# Designing a minibinder against Intracellular protease I

The target is Intracellular protease I: MSRIAVLITDMFEDIEYTKPAEAFRAAGHDLVHVGLSAGETVHGKEKRTPVTIDRAAADVSVDEFDALLIPGGYSPDKLRAHDAPVEFVRRFVESGKPVLTICHAPQLLITAQVLEGRKVTGWKSIIQDIRNAGAEYVDREVVVDGNLVSSRKPEDIPAFIAASLEKLKEAAVAVPR

The starting binder is: DFFFDDDDGDGPDGRERRRLLRLLREGFQLARNGQNARARRIIAILRARSDYLDDDEQFLVDALDYFANR

Predicted complex (target, then binder):
Amino acid sequence: MSRIAVLITDMFEDIEYTKPAEAFRAAGHDLVHVGLSAGETVHGKEKRTPVTIDRAAADVSVDEFDALLIPGGYSPDKLRAHDAPVEFVRRFVESGKPVLTICHAPQLLITAQVLEGRKVTGWKSIIQDIRNAGAEYVDREVVVDGNLVSSRKPEDIPAFIAASLEKLKEAAVAVPR
Amino acid sequence: DFFFDDDDGDGPDGRERRRLLRLLREGFQLARNGQNARARRIIAILRARSDYLDDDEQFLVDALDYFANR
């Protein structure tokens, strides 16, 4: 059973959270919402899907989790304005544990300065930002580069879920519990 | 509850829809546990009854299909 940190705040893309969350829970994984303030309820940008934050990013460590999910929308841009979420992302990527990103979520990876030499995809509006950060942008529905799984947009969600679940399965076999 | 329910009607269509959503959840668990042949049989049922599933739920069936077929 993997314990997945979901790094999330206000104005996330509803379906980029809800469908991965449903699939990961159906596969028997546990989700912990990591955000700016514990107890805060944040809302999706399209349908105001409520998500209650379980833990503040300032109060967690990578050791508590097996993987990181970052949904898109405006949420990554809001989070990257704060040091604690950015540091959490940086340490997560450096740990080698799965980091699962979609849409705008690579904005956090850019700010964390962890994309040099990596292959990644993301939402079309940030292609040049990804390249400026030293990454190779790959225009595919899923890009897997070591511990990074990335997708571009809502239409990629089925492939994103499948690649993410496979990455979680591989990580569980490699690390005894 | 692993899925959002917008309509929990008690009629035969509502009961069939809830049954199909339970099968979808089981399919993910089977595929995670390496029981891909059983997961594929569930996928076949879900595809045959796709008119009971909304577009978001069909996205999940597509994800299960990707996952069960590696």

All the complexes here are computer models, so every contact and binding outcome is a prediction rather than a measurement.

## The binder's C-terminus and helix 1

Basically, the first candidate, R70E, pushes predicted binding nowhere. The edit reverses the charge on the binder's last residue, but neither version settles into a reliable pose, so there are no contacts to compare. The starting design stays.

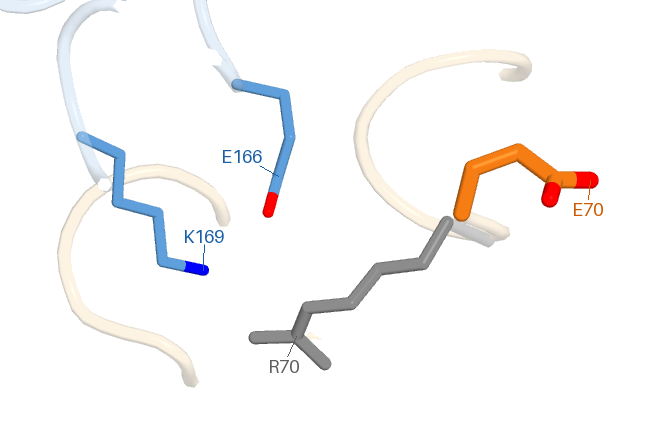
R70E near target residues E166 and K169, with the old side chain in gray, the new one in orange and the target's residues in blue. These views use one predicted model apiece and draw its polar contacts as dashes; the text counts only contacts that most of the models share.

R32K, when placed in the starting design, leaves predicted binding about where it was. Lysine keeps the positive charge at this spot in the binder's helix 1, and the docking remains uncertain. The edit is dropped.

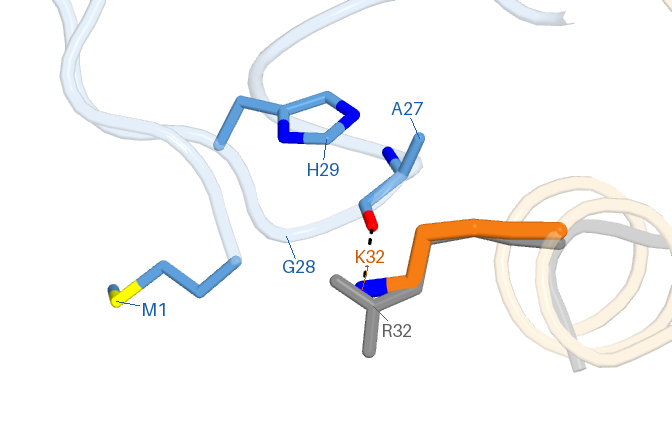
R32K with target residues A27, G28 and H29.

According to the structural model, A63M together with R70K decreases binding. One edit enlarges a side chain in helix 3, and the other swaps one positive terminal residue for another. Without a trustworthy pose on either side, I can't say which hurts or why. Neither is kept.

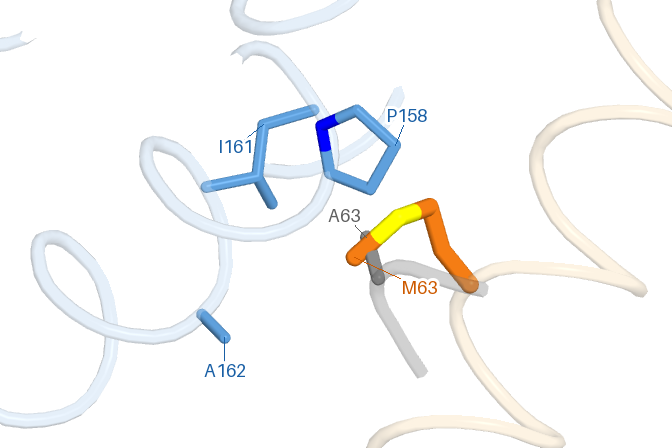
A63M beside target residues P158, I161 and A162.

Basically, R32Q pushes predicted binding sharply upward. The binder now has a well-defined pose, with Q32 resting against the target's A27 and K169. Arginine and lysine would both bring a positive charge near K169, so the likely explanation is that neutral glutamine removes a repulsion while staying long enough to pack. This candidate becomes the best design so far.

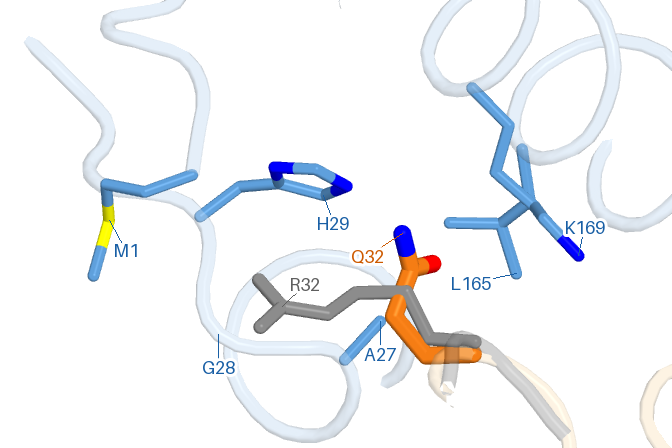
R32Q with target residues A27, H29, L165 and K169.

E26R, when placed in the best design so far, leaves modeled binding essentially unchanged. Neither side chain makes lasting contact with the target from this helix 1 position, which probably explains why a full charge reversal matters so little. The binder keeps E26.

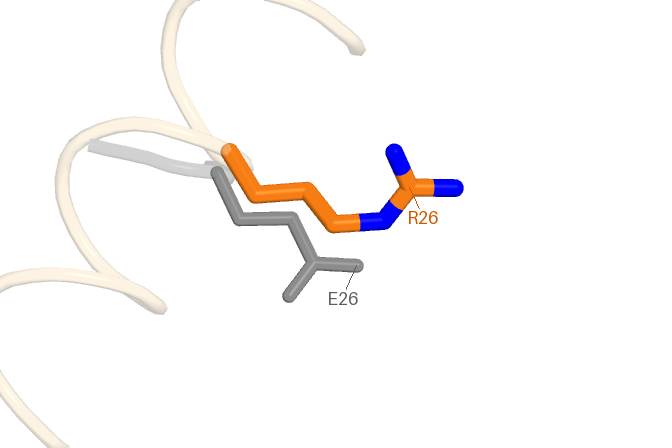
E26R, with no target residue close enough to be drawn.

## Where helices 1 and 3 meet the target

According to the structural model, L60G greatly decreases binding. The binder's L60, in helix 3, lies against the target's K19 and E22, and with glycine there the model can no longer place the binder reliably. Charged residues like those have hydrocarbon stems that a leucine can cover. Glycine offers no such surface and may also loosen the helix, so L60 stays.

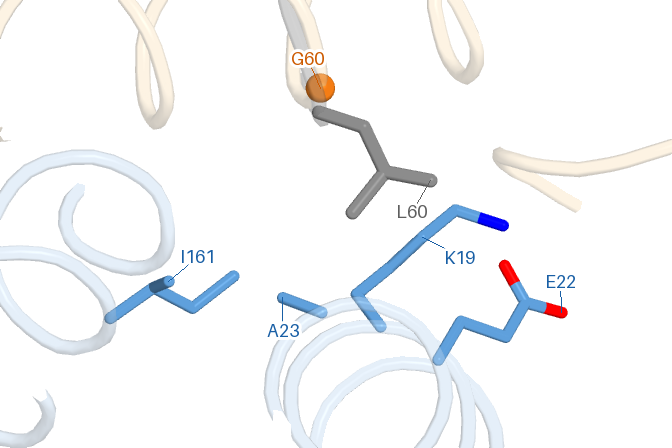
L60G facing target residues K19, E22, A23 and I161.

Basically, A31L pushes predicted binding a long way down. The binder's A31 only grazes the target's K169, yet leucine in its place leaves the docking unresolved. That faint contact doesn't explain so large a loss. My guess is that extra bulk disturbs how helix 1 sits, right next to Q32. Alanine is retained.

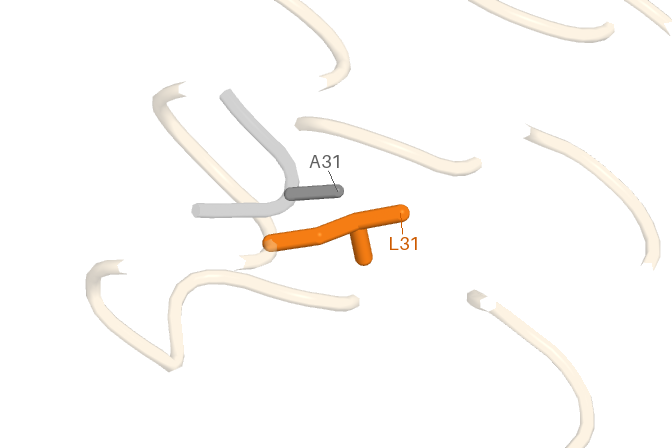
A31L, with no target residue near enough to be shown.

D56W, when placed in the best design so far, shifts predicted binding very unfavorably. In helix 3, the binder's D56 leans on the target's K19 and forms a salt bridge with its K47, whereas the tryptophan version has no dependable pose. The large ring may simply not fit, although this candidate alone can't separate added bulk from lost charge. The edit is discarded.

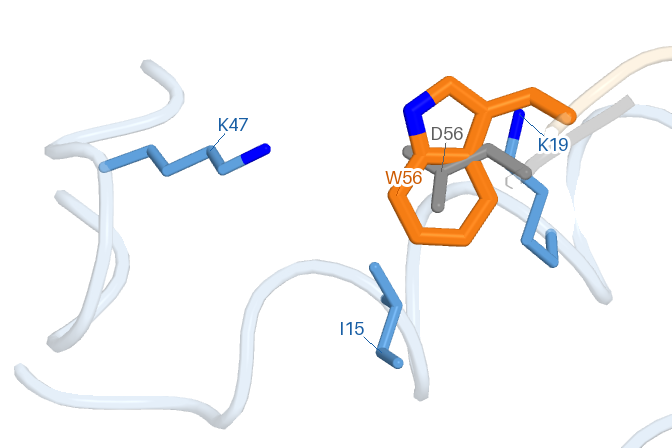
D56W among target residues I15, K19 and K47.

According to the structural model, F2L combined with L60I decreases binding steeply. In the binder's N-terminal loop, L2 still meets the target's E22, as F2 did. I60 holds on to the target's K19 but loses E22. Elsewhere, the binder's D56 gains a salt bridge to K19, and its Q32 comes away from the target's A27.

Isoleucine branches closer to the backbone than leucine and may fit this surface less well, but F2L could share the blame. Neither edit goes forward.

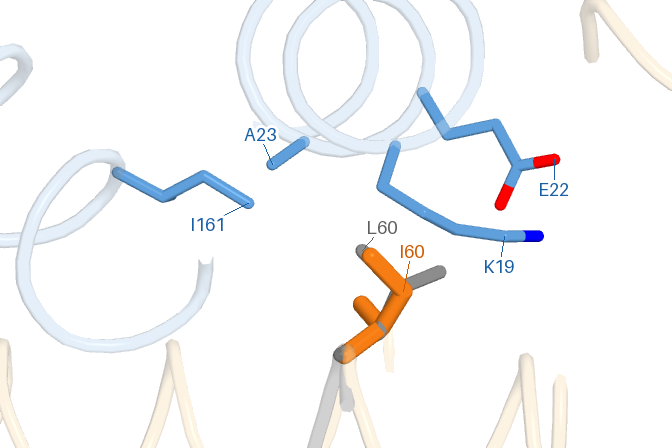
L60I with target residues K19, E22, A23 and I161.

Basically, A31Y plus F67W pushes predicted binding far downward. The binder's Y31 makes a hydrogen bond to the target's E166 and another, involving backbone, to K169. In helix 3, W67 keeps the packing F67 had on the target's A162 and L165, trades K169 for E166, and hydrogen bonds to E166 too. The binder's D56 also gains a salt bridge to the target's K19, and L60 reaches its A23.

Against all that, the binder's Q32 loses both A27 and K169, and its F59 loses the target's I15. The two larger rings seem to shift the binder, and the new hydrogen bonds apparently don't repay the lost packing. Both edits are dropped.

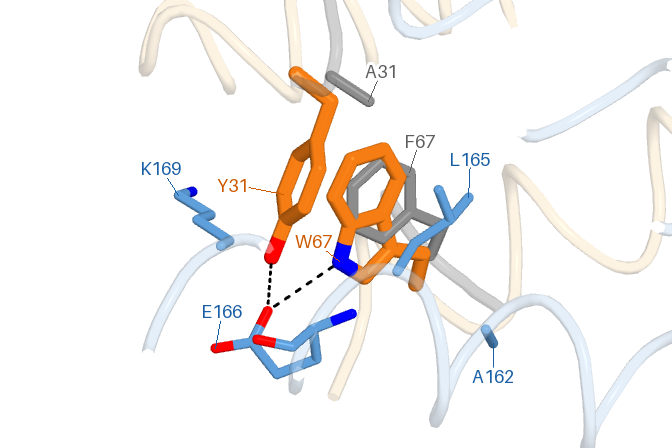
F67W and A31Y with target residues A162, L165, E166 and K169.

## Helix 3 and the binder's loops

G34A and D56G, when placed together in the best design so far, favorably shift predicted binding. In the loop after helix 1, A34 brushes the target's K169 just as lightly as G34 did. G56 gives up the salt bridge to the target's K47 and only skims its I15 and K19, while the binder's Q32 gains a backbone hydrogen bond to K169.

Alanine may steady the loop, or glycine may let helix 3 settle better, and the pair doesn't tell us which. The salt bridge is evidently dispensable here, which suggests that bulk was the trouble with D56W. Both edits are carried forward in the new best design so far.

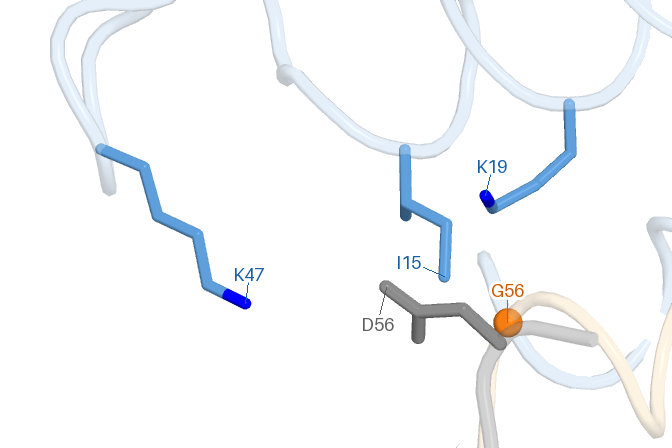
D56G near target residues I15, K19 and K47.

According to the structural model, L60K decreases binding drastically. The binder's L60 now packs against the target's K19 and A23, and with lysine no convincing pose remains. Putting a positive charge on a largely nonpolar contact, right beside another lysine, is probably costly. Leucine is kept.

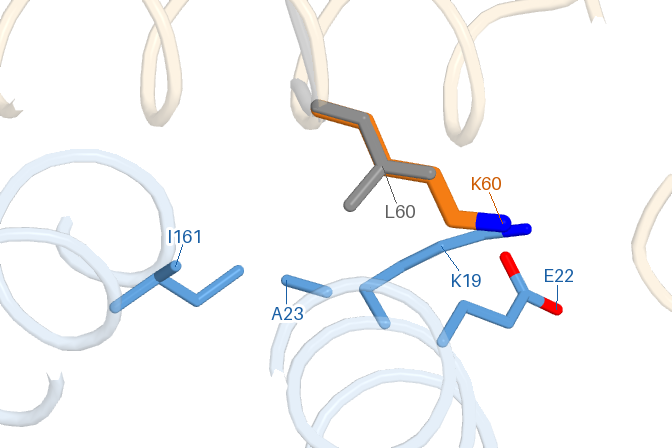
L60K, laid onto the earlier design's pose, with target residues K19, E22, A23 and I161.

Basically, F59W with F67W pushes predicted binding neither up nor down. The binder's W59 keeps the contacts F59 had with the target's I15, P154, I157 and P158, and adds E155. W67 retains the target's A162, L165 and K169, reaches A27 and hydrogen bonds to E166. Meanwhile, the binder's R70 loses its salt bridge to E166, along with an unfavorable approach to K169.

The larger rings touch more of the target for no net gain, so neither is adopted. Seeing F67W tolerated here hints that A31Y caused the earlier drop, though the surrounding sequence differs.

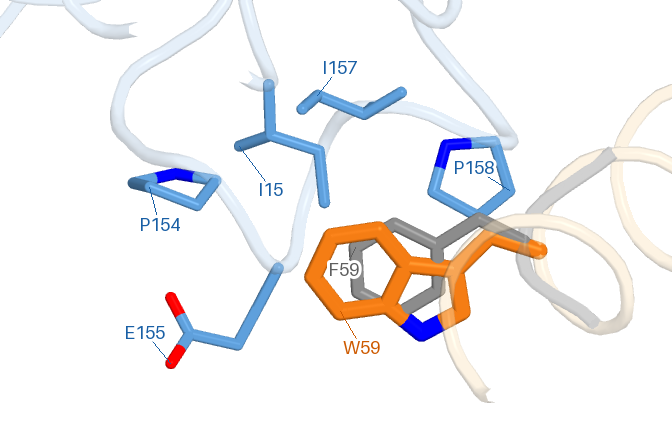
F59W with target residues I15, P154, E155, I157 and P158.

F4D, when placed in the best design so far, leaves expected binding roughly where it was. This N-terminal loop position has no persistent target contact as either residue. Elsewhere, the binder's Q32 loses its backbone hydrogen bond, and R70 moves away from both E166 and K169 on the target, so those interactions look marginal. F4 stays.

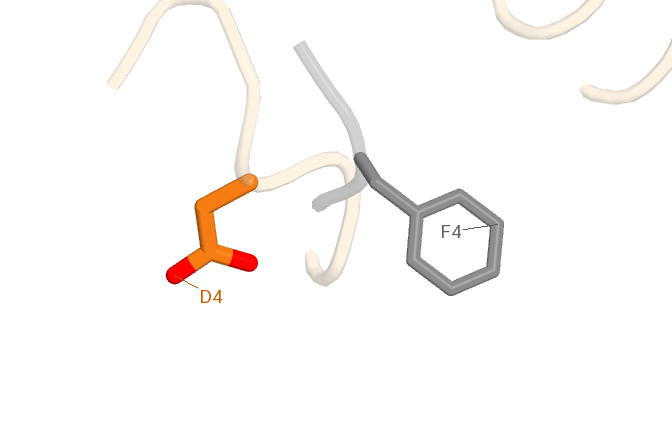
F4D, with no target residue within drawing range.

According to the structural model, L60Q decreases binding severely. The leucine's packing on the target's K19 and A23 gives way to an uncertain pose. Glutamine is uncharged and similar in size, so a polar tip seems enough to spoil this contact. Taken with the glycine, isoleucine and lysine candidates, that suggests the site needs both leucine's greasiness and its shape. L60 remains.

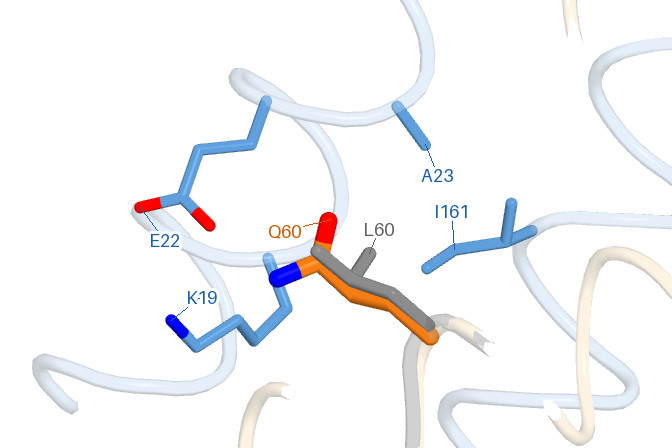
L60Q, overlaid on the earlier design's pose, with target residues K19, E22, A23 and I161.

Basically, F59I pushes predicted binding upward. The binder's I59 keeps the target's I15, I157 and P158, lets go of P154 and picks up K19. The binder's R70 again loses both its salt bridge to E166 and its like-charge approach to K169, but that also happened in candidates that gained nothing. More likely, a compact aliphatic side chain nests between the two target helices better than a flat ring does. The edit is kept.

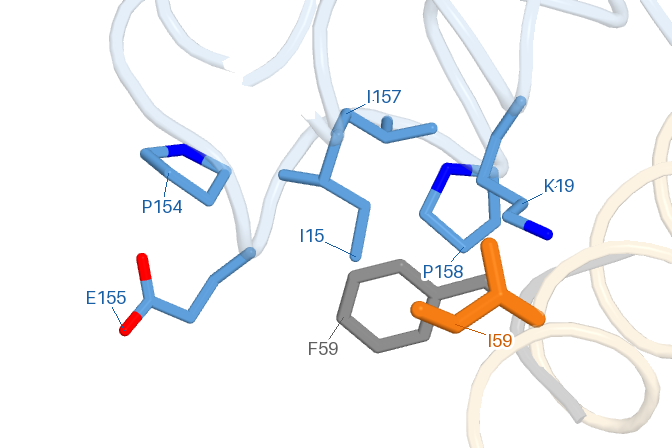
F59I among target residues I15, K19, P154, I157 and P158.

## The whole interface

The best design overall carries R32Q, G34A, D56G and F59I. It has a confidently modeled interface and is predicted to bind far better than the start.

Its sequence is: DFFFDDDDGDGPDGRERRRLLRLLREGFQLAQNAQNARARRIIAILRARSDYLDDGEQILVDALDYFANR

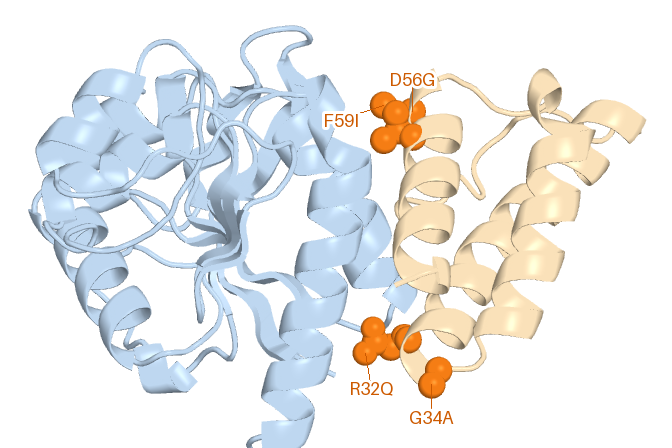
The whole final complex, with the target in pale blue, the binder in pale orange and the side chains that differ from the start as orange spheres.

The predictions favor a mostly nonpolar face laid across two target helices, one running through I15 to A27 and the other through I157 to K169. The binder's helix 3 supplies much of it. Position 60 is best left as leucine, covering the target's K19, E22 and A23, and position 59 prefers isoleucine against I15, K19, I157 and P158. Further along, the binder's D62, A63 and Y66 gather around the target's P158, with Y66 hydrogen bonding to E141, while an aromatic at 67 covers A162, L165 and K169.

In helix 1, the models favor neutral glutamine at 32, against the target's A27 and K169, and a small residue at 31. The binder's F28 sits on the target's A23, A26 and L165, and its F2 and F3 meet E22. F28, F3, D62 and Y66 were never varied, so their preferences are untested. Alanine at 34 and glycine at 56 are favored as a pair.

The predictions argue against positive charge at binder position 32, bulk at 31 or 56, and polar or missing side chains at 60. Extra hydrogen bonds and salt bridges are no reason in themselves to keep an edit, since this target appears to reward well-fitted packing more.